# Mutating a minibinder against a bacterial four-helix bundle protein

Target, a bacterial four-helix bundle protein: MNIWKEIMFAIDEVYKITSIFPKEEKYGIAMQMRRSAVSVASNVAEGCARYGKQEKIRFFTISKSSLSELDAQIEISFRLGFIKDNEYNQMIDKLERISCMLQGLINSQKKAKLLSCANT

Starting minibinder, 67 residues: DEIEFARALLKLLNRAIENGELEPAEKLYKAFETMVKEIAKHGDPEIVRELREQVEDAKARLRALAQ

The predicted pose of the binder on its target:
């Protein structure tokens, strides 16, 4: 699976889901979720463009941290009733797949033993 | 591939600009510009030219949004 396609699909879903949040959250958790989702993509792109292993690992790690932020924001939104059960479960599954792929990218810079979660 | 990823970033960048979302747009622009520079090192000249035009267009639109 191409990690870039998975990330872009997840971002599209975040924008779709947050578009129906209460308007009071337009500059609140909806904006935060969109910001976190975009940060996942931008840091993967930066990591891909770097030549050094340490820099690649740094950016991919930042991307993984942004993904963790998004995961927490999805949980909060679900608890507040902004996200339905099926959308919540689908998003959590998707973020877990992306997290696994990011770890695979990090491991490949450290000569990973198994690349089952990464798409190269 | 790199070209597919760059085109996807451009799509998101355009959406952010259209929505007036300056901070996400700036981050997406930097990522898009970076990917285009990498593609330019050995990419198809026709595709590279198209992507470079998109970089300049996005840059101008982003500057207008920031004002």
């Amino acid at each position: 699976m191409n990690i870039w396609k998975e990330i872009m699909f997840a971002i599209d879903e975040v924008y779709k889901i947050t578009s129906i949040f209460p308007k009071e959250e337009k500059y609140g958790i909806a904006m935060q979720m969109r910001r976190s989702a975009v940060s996942v993509a931008s840091n993967v792109a930066e990591g891909c463009a770097r030549y050094g292993k340490q820099e690649k690992i740094r950016f991919f790690t930042i991307s993984k941290s942004s993904l963790s932020e998004l995961d927490a924001q999805i949980e909060i939104s679900f608890r507040l009733g902004f996200i339905k059960d099926n959308e919540y479960n689908q998003m959590i599954d998707k973020l877990e797949r992306i997290s696994c792929m990011l770890q695979g990218l990090i491991n490949s810079q450290k000569k990973a033993k198994l690349l089952s979660c990464a798409n190269t | 591939d790199e070209i597919e990823f760059a085109r996807a970033l451009l799509k998101l960048l355009n959406r952010a600009i259209e929505n007036g979302e300056l901070e996400p747009a700036e981050k997406l622009y930097k990522a898009f510009e970076t990917m285009v520079k990498e593609i330019a090192k050995h990419g198809d000249p026709e595709i590279v030219r198209e992507l470079r035009e998109q970089v300049e267009d996005a840059k101008a639109r982003l500057r207008a949004l920031a004002q």

The site lay across two helical stretches of the target. Binder helix 1 met target M8 and its neighbors, binder helix 2 ran along target R35 to A49, and the loop between them reached target Y15 and R34. All structures and binding effects here came from computer prediction, not from measurement.

Each mutant was made from, and compared with, the parent sequence, meaning the best design up to that point. Mutations always refer to the binder.

## E2D

E2D was predicted to leave binding about the same, and the parent sequence stayed. At the start of helix 1, neither glutamate nor the shorter aspartate made lasting contact with the target.

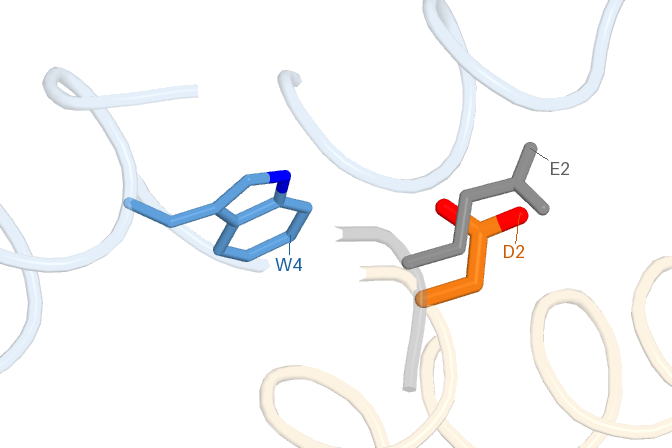
E2D near target W4, with the old side chain in gray, the new one in orange and target residues in blue. Dashes in these pictures mark polar contacts in a single prediction; the description keeps to bonds found in a majority of the models.

## A16L/E38H

Together, A16L and E38H were predicted to boost binding, and this mutant became the parent sequence. In helix 1, leucine reached target V38, where alanine had made no stable contact. In helix 2, glutamate had rested against target A49. Histidine kept that contact, packed on target Y51, and hydrogen-bonded to Y51 and the A49 backbone.

Elsewhere, binder K27 gained a hydrogen bond to target S39 and binder K41 met target Y51, while binder E21 lost its salt bridge to target R34. Either mutation could have supplied the gain.

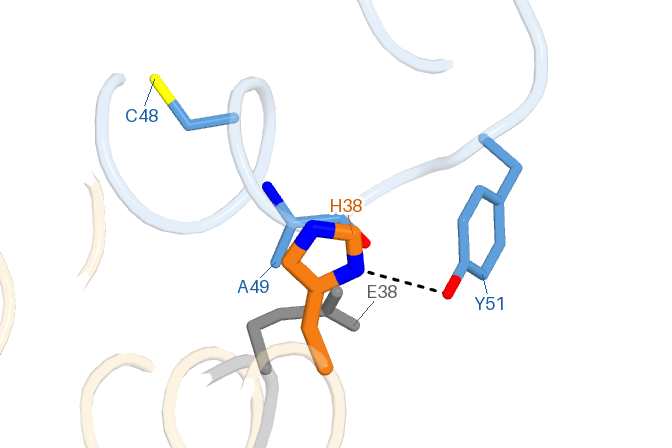
E38H with target C48, A49 and Y51.

## E4N/A8L

The E4N/A8L mutant was predicted to diminish binding and was dropped. In helix 1, binder E4 had no consistent partner, while binder A8 sat against target W4 and M8. Leucine may have been too large for that spot, but the mutant could not be placed reliably and neither mutation was tested alone.

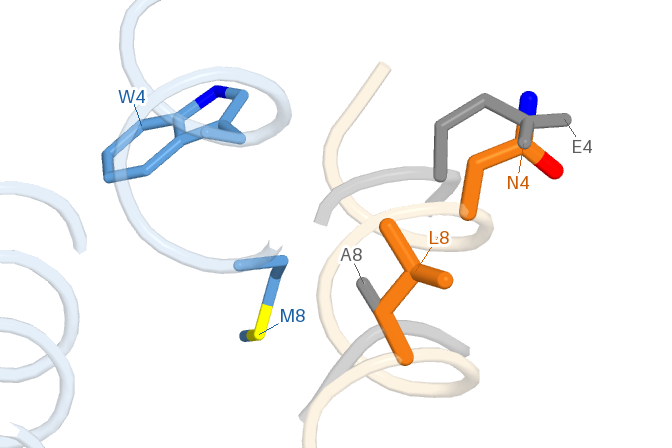
E4N and A8L with target W4 and M8.

## K27G/K30E

Pairing K27G with K30E was predicted to diminish binding sharply, so the parent sequence stood. Binder K27 had hydrogen-bonded to target S39 and lain against S39 and S42, while binder K30 only grazed target E46. The mutant's position was uncertain. Glycine removed a contacting side chain and may have loosened helix 2, and the new glutamate may have repelled target E46.

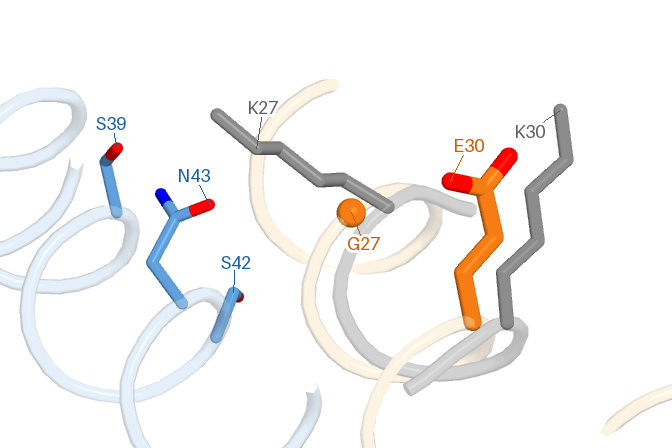
K27G and K30E with target S39, S42 and N43.

## Q54N

No real change in binding was predicted for Q54N, which was not kept. Neither amide side chain engaged the target from helix 3. Some contacts shifted in helices 1 and 2, with no evident net effect.

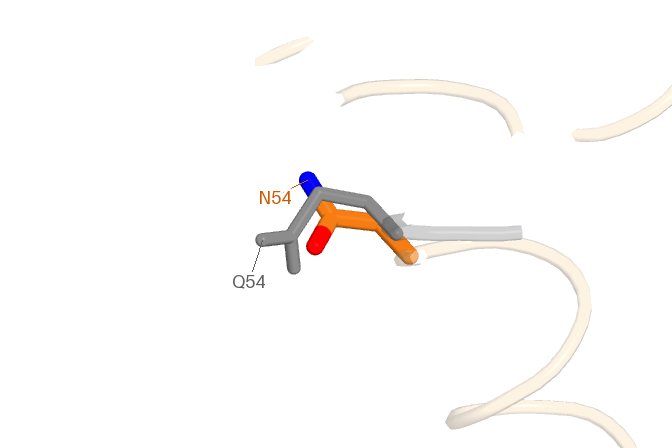
Q54N, with no target residue close enough to be drawn.

## F5D/L9R

F5D/L9R was set aside because it was predicted to diminish binding greatly. In helix 1, binder F5 had packed against target W4, V44 and A45, and binder L9 against target A45. No dependable binding arrangement emerged for the mutant. Charged groups are costly to bury against nonpolar surface, which likely explained the loss, though each mutation's share was unknown.

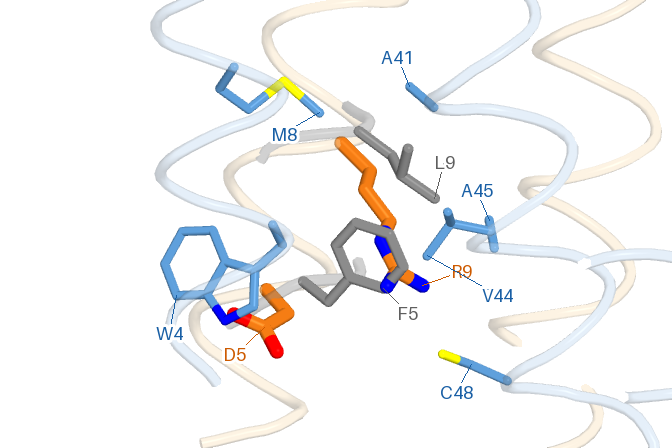
F5D and L9R, laid onto the earlier design's pose, with target W4, M8, A41, V44, A45 and C48.

## E4L/M35R

E4L/M35R was predicted to diminish binding severely and went no further. Binder E4 had no regular contact, whereas binder M35 in helix 2 covered target C48 and A49. Arginine on that nonpolar patch was the more plausible culprit, but the mutant's placement was unreliable and E4L could not be cleared.

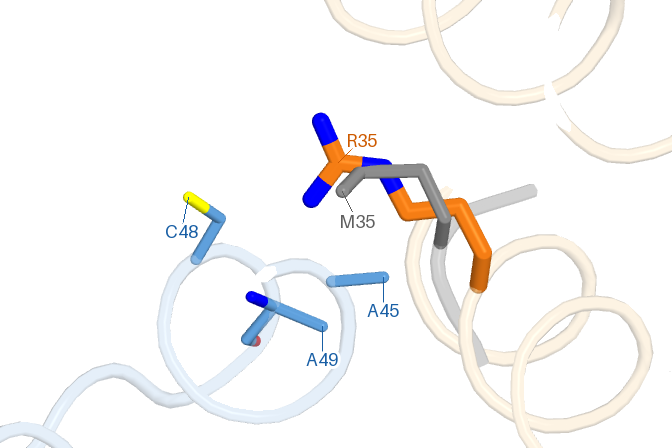
M35R with target A45, C48 and A49.

## R15S/H38G

Combined, R15S and H38G were predicted to diminish binding, leaving the parent sequence in place. Binder R15 in helix 1 had formed a salt bridge with target D12, and binder H38 had packed and hydrogen-bonded against target A49 and Y51. The mutant's geometry was unresolved, but such small residues could hardly have replaced those interactions. Either loss may have mattered.

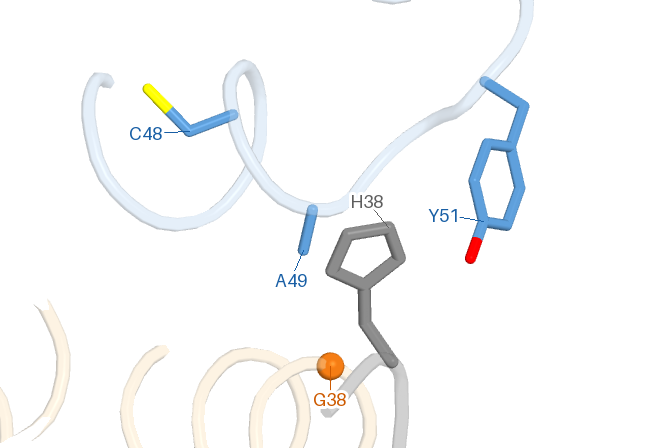
H38G with target C48, A49 and Y51.

## E21N

On its own, E21N was predicted to diminish binding, and it was discarded. From the binder's loop, glutamate had leaned on target Y15 and hydrogen-bonded to it. The mutant could not be positioned with confidence. Asparagine may have been too short for that bond, and it also removed a negative charge near target R34.

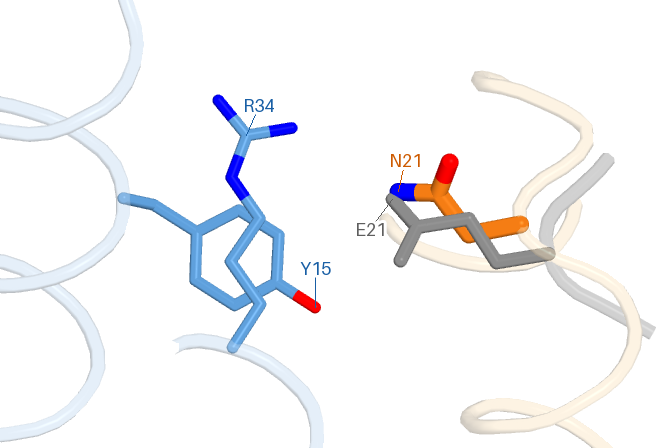
E21N with target Y15 and R34.

## T34D

T34D was predicted to boost binding substantially and gave the next parent sequence. In helix 2, threonine had hydrogen-bonded to target E46. Aspartate still lay against E46, now with like charges close together, but it formed a salt bridge with target R50. That pairing apparently outweighed the repulsion, along with the new proximity of binder K30 to target R50 and the loss of binder H38's hydrogen bond to the target A49 backbone.

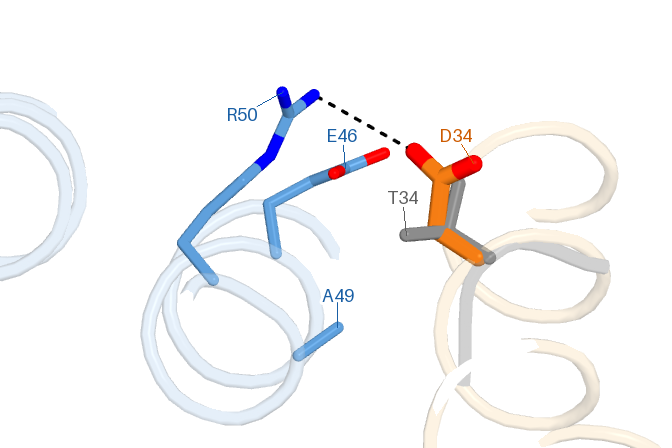
T34D with target E46, A49 and R50.

## L28M

Although conservative, L28M was predicted to diminish binding and was not retained. Leucine and methionine both packed against target S42 from helix 2, so the contacts did not explain the difference. The branched, less flexible leucine may simply have fitted better.

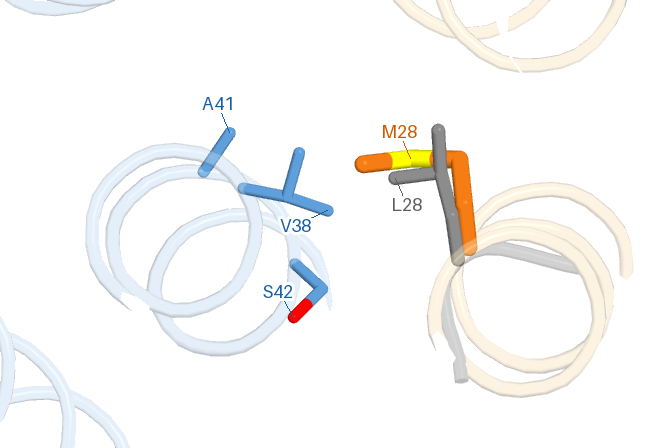
L28M with target V38, A41 and S42.

## P24R

P24R was predicted to diminish binding, so the parent sequence was unchanged. Early in helix 2, proline had only brushed target R35 and V38. Arginine packed against both and hydrogen-bonded to target Y15, but it brought a positive charge close to target R35. That repulsion may have cost more than the added contacts returned.

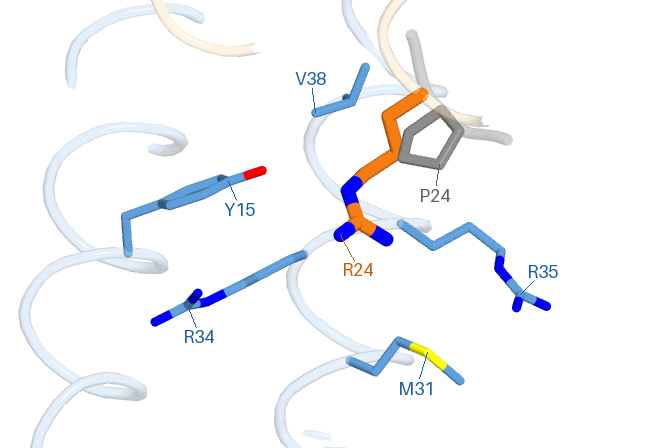
P24R with target Y15, M31, R34, R35 and V38.

## P24N

At the same position, P24N was predicted to boost binding, and it was carried forward. Asparagine settled against target V38, which proline had scarcely reached. Binder L16 also met target Y15, and binder E21 regained its salt bridge to target R34, although the backbone of binder A31 lost a hydrogen bond to target E46. A compact, neutral side chain seemed to improve the fit without arginine's charge penalty.

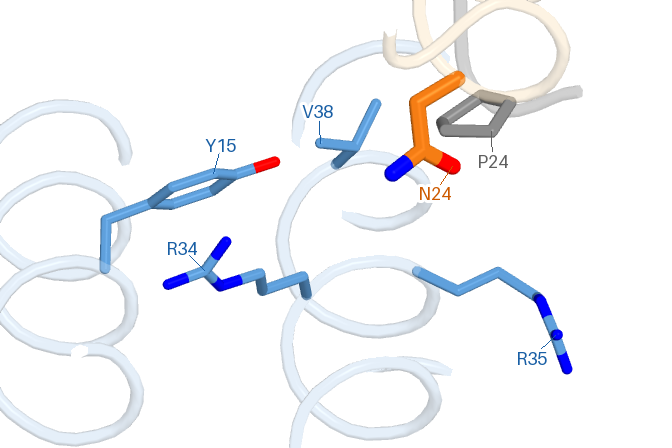
P24N with target Y15, R34, R35 and V38.

## N19R

Predicted binding was essentially unchanged by N19R, and the mutation was left out. At the end of helix 1, asparagine had made no persistent contact. Arginine lay against target Y15 but also approached the positive charge of target R34, and the effects may have canceled.

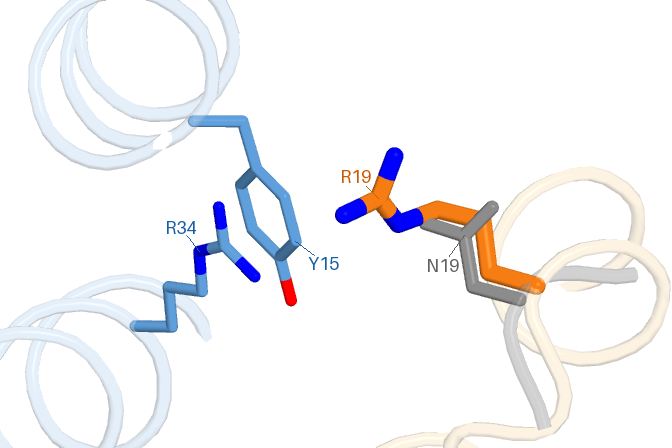
N19R with target Y15 and R34.

## L28W/D34L

The double mutant L28W/D34L was predicted to diminish binding markedly and was rejected. Binder L28 had sat against target S42, and binder D34 had paired with target R50. With no trustworthy placement for the mutant, the cause stayed open: tryptophan may have crowded the interface, and leucine could not have formed the salt bridge.

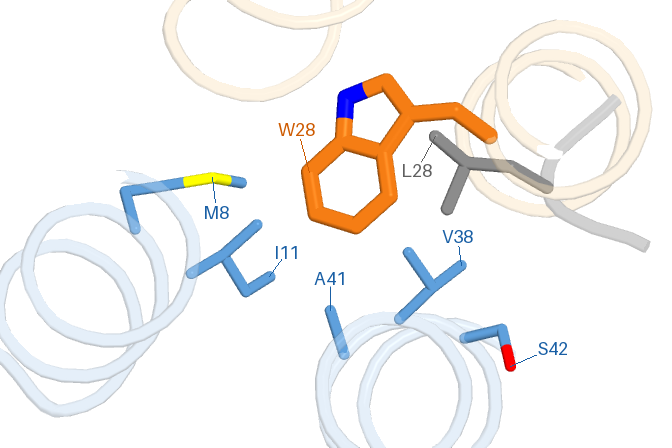
L28W with target M8, I11, V38, A41 and S42.

## H38I

H38I was predicted to diminish binding steeply and was not adopted. Histidine had packed against target A49 and Y51, whereas isoleucine kept only A49. Helix 1 contacts with target W4, M8 and V44 were also lost. The flat, polar ring apparently suited target Y51 better than a branched aliphatic group, and may have helped seat the whole binder.

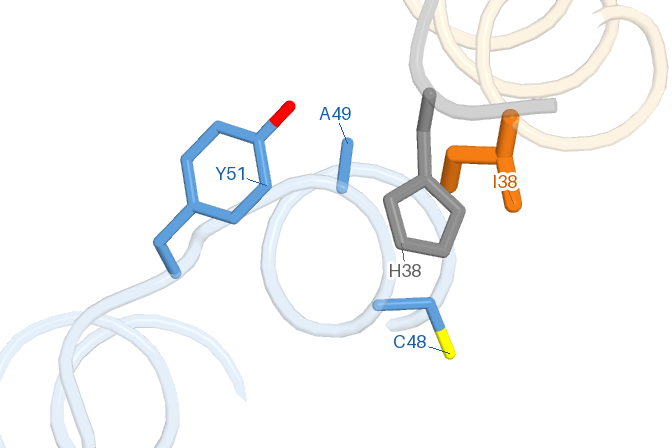
H38I with target C48, A49 and Y51.

## The final design and what the target favored

The best design carried A16L/P24N/T34D/E38H. It was predicted to bind far better than the start, with a confidently modelled interface.

Final sequence: DEIEFARALLKLLNRLIENGELENAEKLYKAFEDMVKHIAKHGDPEIVRELREQVEDAKARLRALAQ

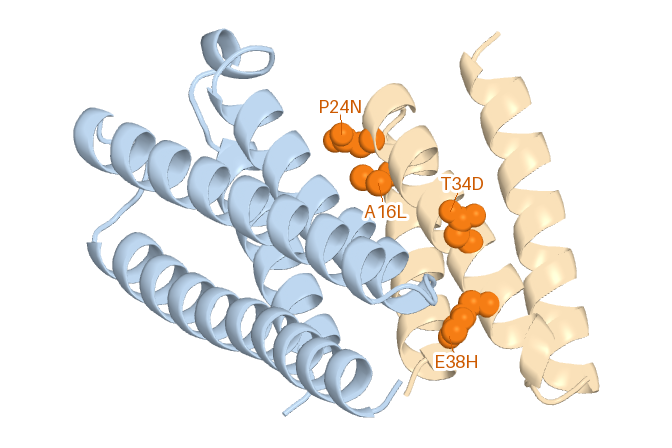
The final complex, with the target in pale blue, the binder in pale orange and side chains that differ from the start as orange spheres.

The predictions favored a nonpolar core. Binder F5, A8, L9 and L12 covered target W4, M8, I11, V44 and A45, while binder L16 met target Y15 and V38, and binder M35 met target A45 and A49. Mutants with charges at binder positions 5, 9 or 35, or more bulk at 8, fared badly, though all carried paired mutations. At binder position 28, against target S42, leucine was preferred even to methionine.

Around that core, single mutations gave the clearest guidance. The predictions favored binder aspartate at 34 for target R50, histidine at 38 for target Y51, glutamate at 21 for target Y15 and R34, and a compact, neutral asparagine at 24 for target V38. Paired mutations gave weaker support for keeping binder R15 opposite target D12 and binder K27 along target S39 and S42.

The predictions argued against shortening binder E21, replacing the binder H38 ring with isoleucine, or adding positive charge beside target R35. Arginine near target R34 brought no benefit, nor did conservative mutations at binder positions 2 and 54, outside the interface.